Researcher: How does a small helical binder cover exposed aromatic rings when they are surrounded by charged side chains? That is the problem at this site on an Rrf2 family transcriptional regulator from a Deltaproteobacteria bacterium.

The target sequence is: MAIMQVSRKIDYALRAVIHLANEETSDRACSVAEIAARERVPRQFLEKIVRELIHKGLVRSRRGPHGGYVLARPADQVTFRDVIEAVEGPISLNVCVGEHPDCFLLGACGMNRVWREGQRRVMDLFENTTIADVRQPPMPADAAPTPLLNTASAAPSNSRL

The starting minibinder, 68 residues long, is: SFSPRDARRILRFMKRLVDELDDEDALALAEMMDFFERLVASGGSSSAFRSFFRRFRRFLRYLRRKAQ

Modelled complex:
């Protein structure tokens, strides 16, 4: 069992936004059915997510026979934090760093300082990472497909300290 | 053995539920809807539909207990 995992809703929301970002230069609108099939997200759940992303101004609809959904802002102006907070609201690592801290040791607790610093570093990363930073550029027409995330992982770089 | 009109009616009901459920239950039901759509498209057997509707009725009982 994993602890401190990104929710499936956050993961699926990011997949959808990155998918739309990959089509930004072609200016092609994408249907929910297309995104759901390619990103392996249940279609009706993705419709729910997309409505939330539209409400928060990250996605917009386009009408017509070539309609669908597009990013509402350039991918280099949409952060991981924007997407996460759009679908899950503010995230905290512990109750003592949340909206309503409920700990009588607040301000004097050494554990609180660790949680606050961890929170800050994680949120700084999400705030400074844009969707454009992680999207895959369009493939050349005659190139073999590259796995989107697995071969780009930094697994070897983390193995030696 | 399963008419297209009946399938559309059931899918509309399931969609209304998805829109009203919390995220965990909505995800579970959306997965069942994807499976049901594939079953209808492939012309699934009577036993496959009976199995699906047993699963769906169990899910509805779960929702009723949760609302209690």
């Amino acid at each position: 069992m994993a602890i401190m995992q990104v929710s499936r809703k956050i993961d699926y929301a990011l997949r959808a936004v990155i998918h739309l970002a990959n089509e930004e230069t072609s200016d092609r609108a994408c249907s929910v059915a297309e995104i759901a099939a390619r990103e392996r997200v249940p279609r009706q759940f993705l419709e729910k997510i997309v409505r939330e992303l539209i409400h928060k101004g990250l996605v917009r609809s386009r009408r017509g026979p070539h309609g669908g959904y597009v990013l509402a802002r350039p991918a280099d102006q949409v952060t991981f934090r924007d997407v996460i907070e759009a679908v899950e609201g503010p995230i905290s690592l512990n109750v003592c760093v949340g909206e309503h801290p409920d700990c009588f040791l607040l301000g004097a607790c050494g554990m609180n300082r660790v949680w606050r610093e961890g929170q800050r570093r994680v949120m700084d990363l999400f705030e400074n990472t844009t969707i454009a930073d992680v999207r895959q550029p369009p493939m050349p027409a005659d190139a073999a497909p590259t796995p989107l995330l697995n071969t780009a992982s930094a697994a070897p770089s983390n193995s030696r300290l | 053995s399963f008419s297209p009109r009946d399938a559309r009616r059931i899918l509309r009901f399931m969609k209304r539920l998805v829109d009203e459920l919390d995220d965990e239950d909505a995800l579970a039901l959306a997965e069942m809807m994807d499976f049901f759509e594939r079953l209808v498209a492939s012309g699934g057997s009577s036993s496959a539909f009976r199995s699906f509707f047993r699963r769906f009725r169990r899910f509805l009982r779960y929702l009723r207990r949760k609302a209690q």

Modeller: The target presents Phe45, Tyr12 and Pro42 among the basic residues Arg8, Lys9, Arg43 and Lys48. The binder meets them mainly with its second helix, helped by the first. All structures and effects on binding here are computed, not measured.

Researcher: The first step is E37K, in helix 2, where the binder's Glu37 forms a salt bridge with target Arg43. What happens?

Modeller: Computed binding goes down, so the starting design remains the current lead. Binder Asp34 gains a hydrogen bond to the Arg43 backbone, but Lys37 sets a positive charge beside that arginine, probably turning attraction into repulsion.

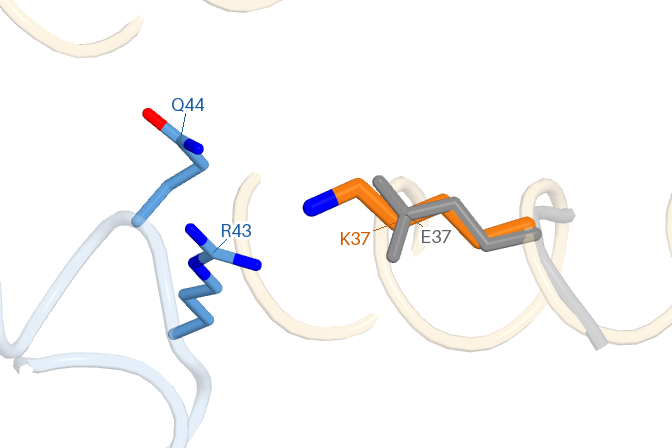
E37K beside target Arg43 and Gln44, with the old side chain gray, the new one orange and target residues blue. Throughout, dashed lines are the polar contacts of just the one model drawn; only those that persist from model to model count as bonds in the text.

Researcher: What about D23E with L27V, both in helix 2? Asp23 pairs with target Lys9 and touches Phe45, near the acidic Glu52 and Glu88. Leu27 lies against the target's Arg8, Tyr12, Pro42 and Phe45.

Modeller: The pair is predicted to be severely damaging. No reliable bound arrangement emerges, so contacts cannot say which change is responsible.

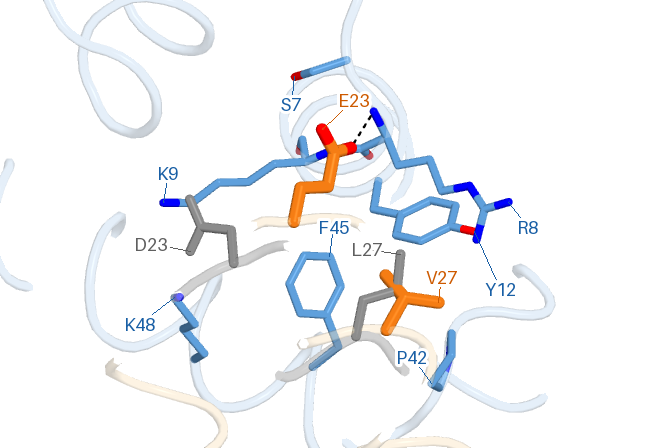
D23E and L27V among target residues including Arg8, Lys9, Tyr12 and Phe45.

Researcher: And D23T with D34F? That replaces the partner of target Lys9 and, further along helix 2, an aspartate resting on target Pro42.

Modeller: Computed binding falls sharply, and the binder's placement becomes uncertain. Removing two acids opposite a basic surface may be the cause.

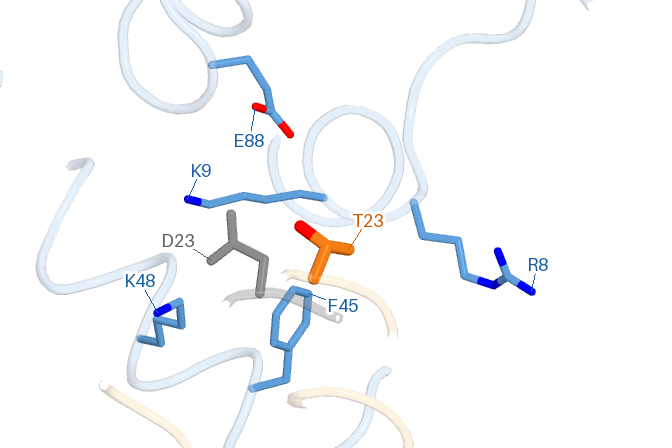
D23T with target Arg8, Lys9, Phe45, Lys48 and Glu88.

Researcher: What does L27V do alone, shortening the leucine that spans target Arg8, Tyr12, Pro42 and Phe45?

Modeller: It is predicted to be very damaging. Val27 keeps Arg8 and Phase45 contact but loses Tyr12 and Pro42, while binder Ala26 and Asp34 lose their packing against target Lys48 and Pro42, respectively. Valine seems too short to fill this patch.

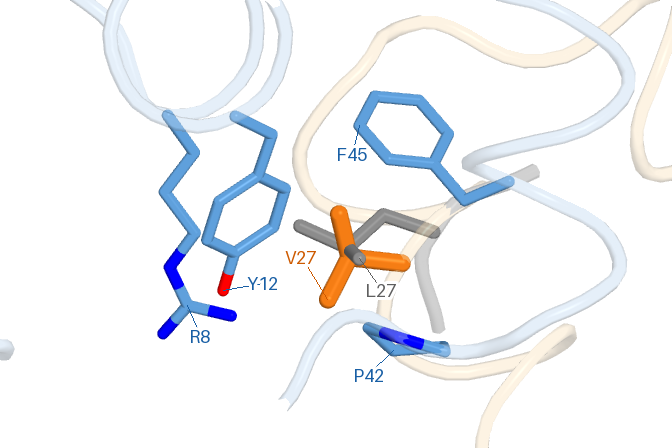
L27V against target Arg8, Tyr12, Pro42 and Phe45.

Researcher: Next is D23Q alone, putting a neutral amide where aspartate bridges to target Lys9 and touches Phe45.

Modeller: Computed binding drops steeply, leaving no dependable structure of the complex. I infer that aspartate's charge, its short reach or both matter more than any relief from the target's nearby acids.

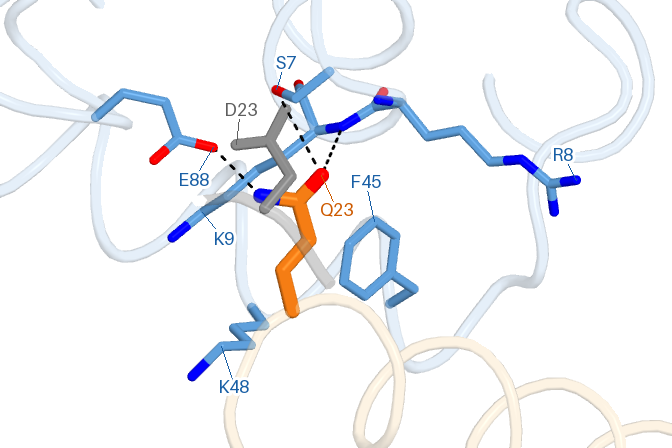
D23Q near target residues including Lys9, Phe45, Lys48 and Glu88.

Researcher: How about L27I, which moves the branch point of the side chain touching target Arg8, Tyr12, Pro42 and Phe45?

Modeller: That is predicted to be advantageous, and it becomes the current lead. Like valine, isoleucine loses Pro42, but it keeps Tyr12 along with Arg8 and Phe45, so its extra carbon may supply the reach that matters. Elsewhere, binder Glu24 gains a salt bridge to Arg8, and hydrogen bonds link the binder's Val18 backbone to target Lys48 and binder Asp34 to the target's Arg43 backbone.

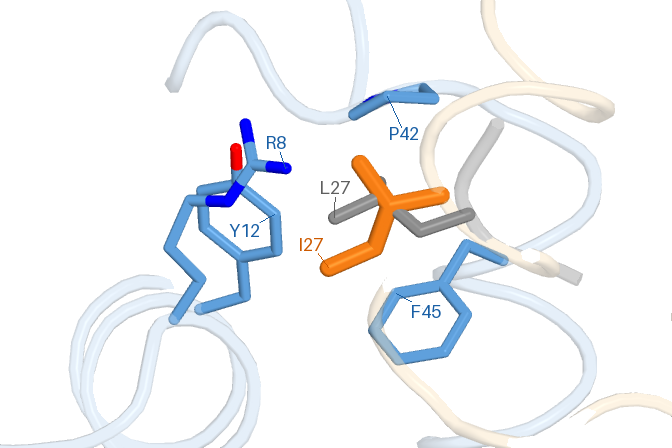
L27I against target Arg8, Tyr12, Pro42 and Phe45.

Researcher: With Ile27 in place, what about D19E and D23I? Asp19, in helix 1, pairs with target Arg51, and Asp23 still meets Lys9 and Phe45.

Modeller: Computed binding goes down a long way. Glu19 bridges to both target Lys48 and Arg51, but Ile23 merely rests against Lys9, and the backbones of binder Val18 and Leu21 lose their hydrogen bonds to Lys48. The added salt bridge apparently cannot make up for these losses.

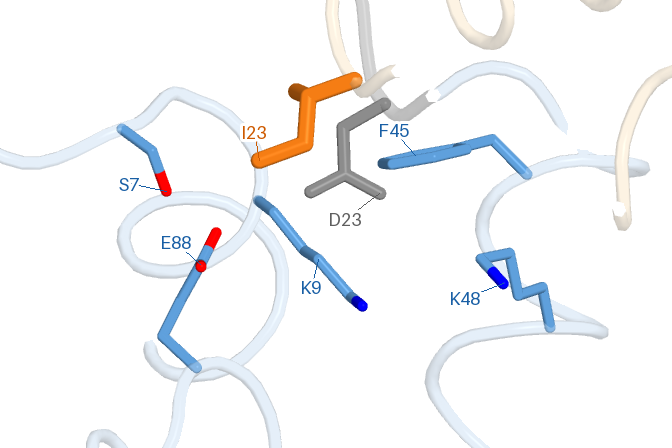
D23I near target residues including Lys9, Phe45, Lys48 and Glu88.

Researcher: D23W with D34Y introduces two aromatic rings, replacing the acid paired with target Lys9 and the one bonded to the Arg43 backbone. How does that fare?

Modeller: It is predicted to be highly damaging, and the binder finds no clear position. Bulky rings may fit poorly where small acids made polar contacts.

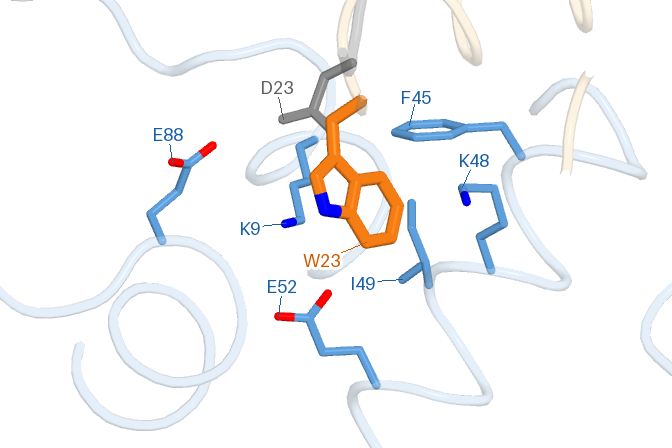
D23W among target residues including Lys9, Phe45, Lys48 and Glu52.

Researcher: Then K15Y with A26W? Lys15, in helix 1, pairs with target Glu47 while lying near Arg51. Ala26, in helix 2, touches target Phe45.

Modeller: There is a large fall in computed binding, without a trustworthy complex to inspect. Tryptophan could crowd Phe45, or the missing salt bridge could matter; this step cannot separate them.

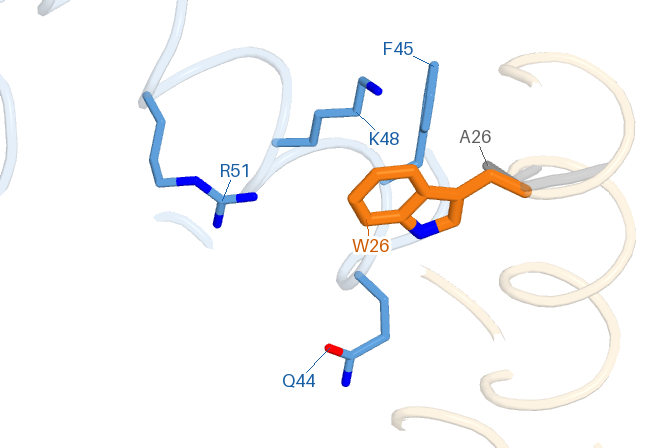
A26W with target Gln44, Phe45, Lys48 and Arg51.

Researcher: What of A26Q with E31R? In the current lead, Ala26 sits against target Phe45 and Glu31 against Pro42.

Modeller: Together they are predicted to be strongly damaging, and the binding mode is unresolved. A larger residue beside Phe45 and a positive charge facing a basic site are both plausible causes.

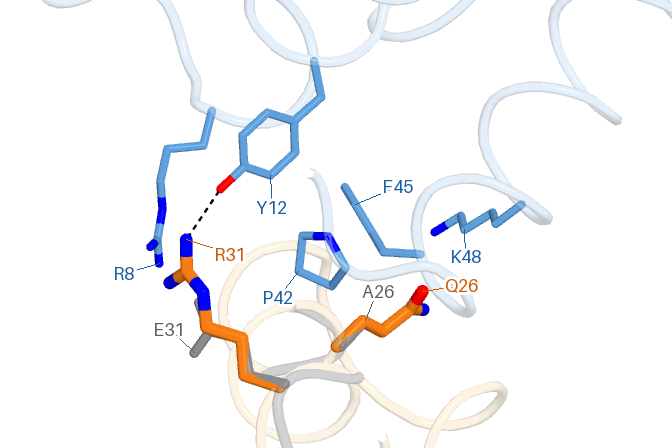
E31R and A26Q with target Arg8, Tyr12, Pro42, Phe45 and Lys48.

Researcher: And D23H with M33G? Asp23 contacts target Lys9 and Phe45, while Met33, also in helix 2, leans on Gln44.

Modeller: Computed binding is much lower, with no settled docking. Histidine lacks the negative charge, and glycine removes packing and may loosen the helix, so either could contribute.

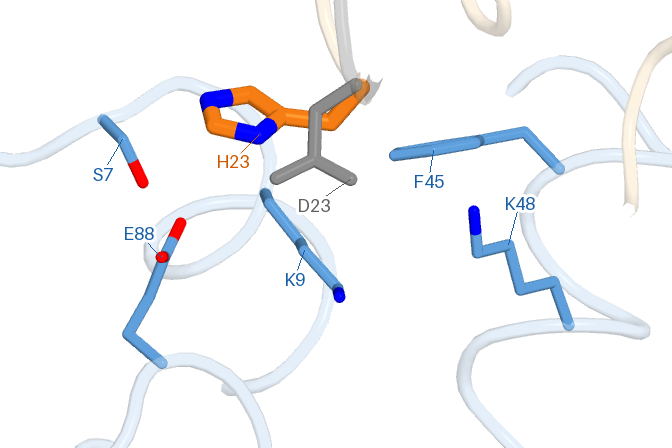
D23H near target residues including Lys9, Phe45, Lys48 and Glu88.

Researcher: Next come E24Y and A30M, in helix 2. Glu24 bridges to target Arg8, and Ala30 lies against Gln44 and Phe45.

Modeller: This step is predicted to be severely damaging. The new contacts cannot be assigned reliably, but tyrosine gives up an ion pair, and methionine may not fit where the helix runs close to the target.

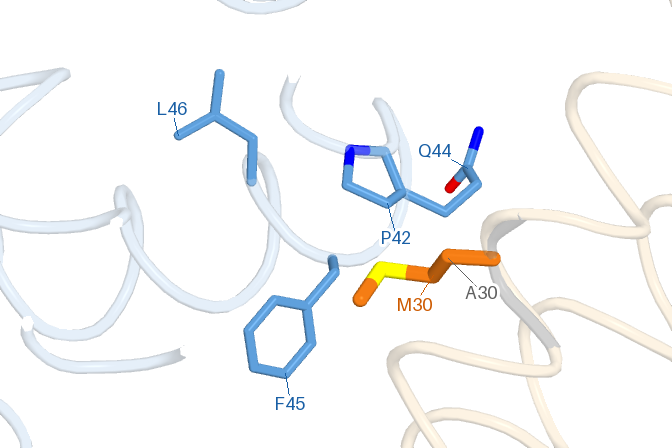
A30M, with the variant laid onto the earlier design's pose, beside target Pro42, Gln44, Phe45 and Leu46.

Researcher: What about A28D with V40I? Neither of these helix 2 residues makes a steady contact with the target.

Modeller: Computed binding goes up, and both changes join Ile27 in the current lead. Asp28 forms a salt bridge with target Arg8, which also gains a hydrogen bond to the backbone of binder Glu24. Ile40 still makes no lasting contact, so Asp28 is the likelier cause, although no variant isolates it.

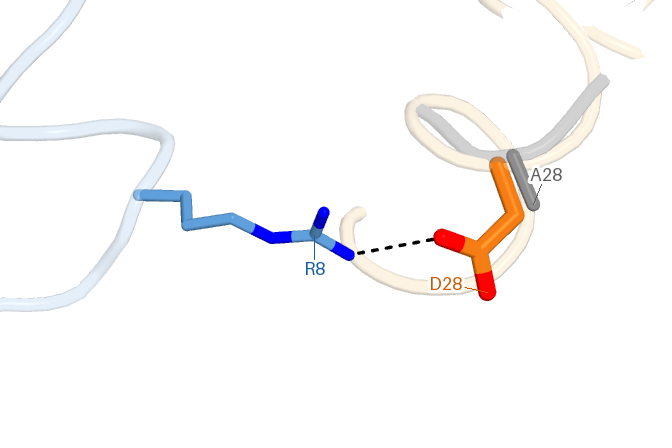
A28D beside target Arg8.

Researcher: And V18F, in helix 1, where valine touches target Gln44?

Modeller: The change is predicted to be advantageous and is carried forward. Phe18 keeps Gln44 and extends to target Phe45 and Lys48. Covering that ring and the lysine's hydrocarbon chain probably outweighs the loss of binder Lys15's bonds to target Gln44 and Glu47. Lys15 also no longer sits near the like-charged Arg51.

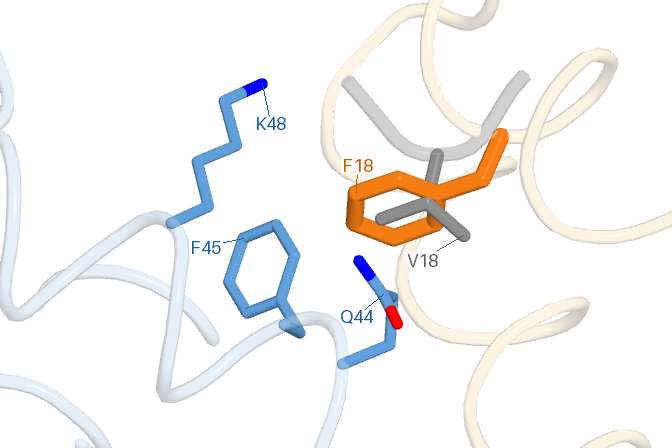
V18F with target Gln44, Phe45 and Lys48.

Researcher: What happens with F18Y and E31R? Phe18 covers target Gln44, Phe45 and Lys48, and Glu31 now pairs with Arg8 as well as touching Pro42.

Modeller: Computed binding goes down, so the current lead stands. Tyr18 hydrogen-bonds to the Gln44 backbone but loses Lys48, and binder Met33 leaves Gln44. Arg31 bonds to the target's Tyr12 and Arg40 backbone, yet places positive charge near Arg8. Repulsion and lost packing may cost more than the hydrogen bonds return.

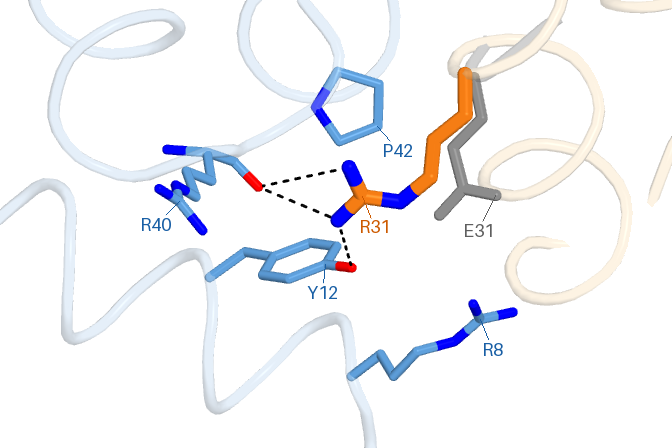
E31R with target Arg8, Tyr12, Arg40 and Pro42.

Researcher: How about D34N? Asp34 rests on target Pro42 and accepts a hydrogen bond from the Arg43 backbone.

Modeller: It is predicted to be damaging. Asn34 only grazes those two residues, and binder Phe18 loses target Lys48. The two side chains are similar in size, which suggests that the charged carboxylate holds the backbone NH better than an amide does.

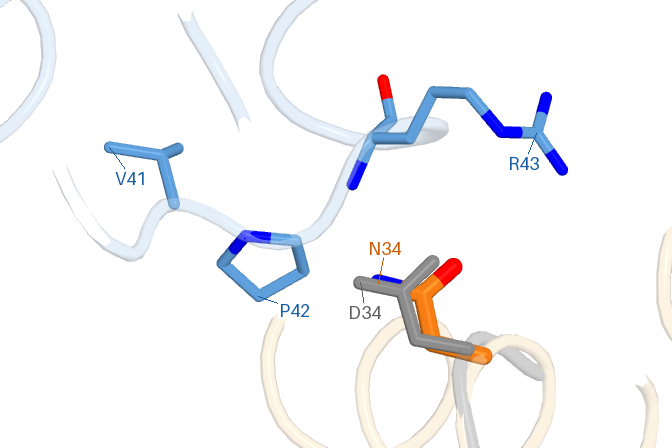
D34N beside target Val41, Pro42 and Arg43.

Researcher: And A30Q, where the alanine now sits against target Pro42?

Modeller: Computed binding drops heavily. Gln30 touches both Pro42 and Gln44, but binder Phe18, Glu31 and Met33 lose their packing against target Lys48, Pro42 and Gln44, respectively. The longer side chain probably acts as a wedge, which would also fit the earlier step containing A30M.

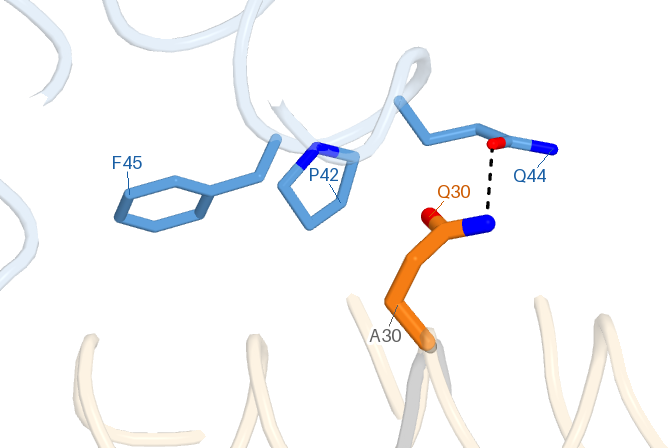
A30Q, with the old binder laid onto the new pose, beside target Pro42, Gln44 and Phe45.

Researcher: Which design is best overall?

Modeller: The one carrying V18F, L27I, A28D and V40I. Its computed binding is far better than the starting design's, and its interface is predicted with confidence.

Its sequence is: SFSPRDARRILRFMKRLFDELDDEDAIDLAEMMDFFERLIASGGSSSAFRSFFRRFRRFLRYLRRKAQ

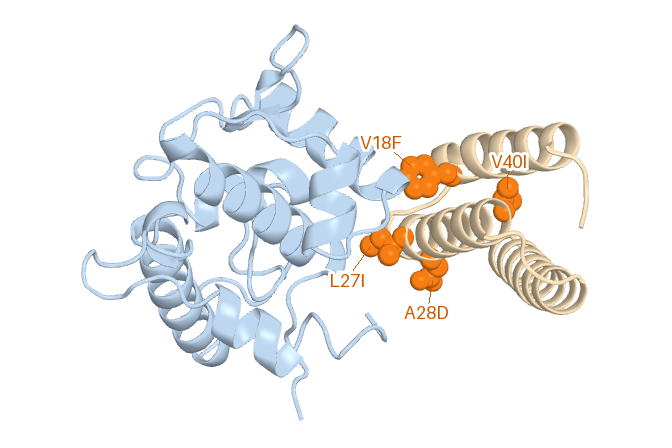
The whole final complex, with the target pale blue, the binder pale orange and side chains that differ from the start as orange spheres.

Researcher: So what does this target want from a binder?

Modeller: The predictions favor a hydrophobic center edged with acids. At the center, binder Phe18 and Ile27 cover target Phe45, with Ile27 also reaching Tyr12, while Met33 lies against target Gln44. Small residues suit the closest approach: alanine at binder position 30 and probably at 26, which changes only in pairs.

Around that center, binder Asp23 pairs with target Lys9 and Lys48. Binder Glu24, Asp28 and Glu31 surround target Arg8, and binder Asp34 holds the backbone of target Arg43. Every variant lacking Asp23 has much lower computed binding, though only D23Q isolates that position.

The predictions argue against shortening binder position 27 to valine, enlarging position 30, neutralizing position 23 or 34, and placing positive charge at 37 or, less certainly, at 31. Extra contacts appear worthwhile only when the central packing and its neighboring charge pairs survive.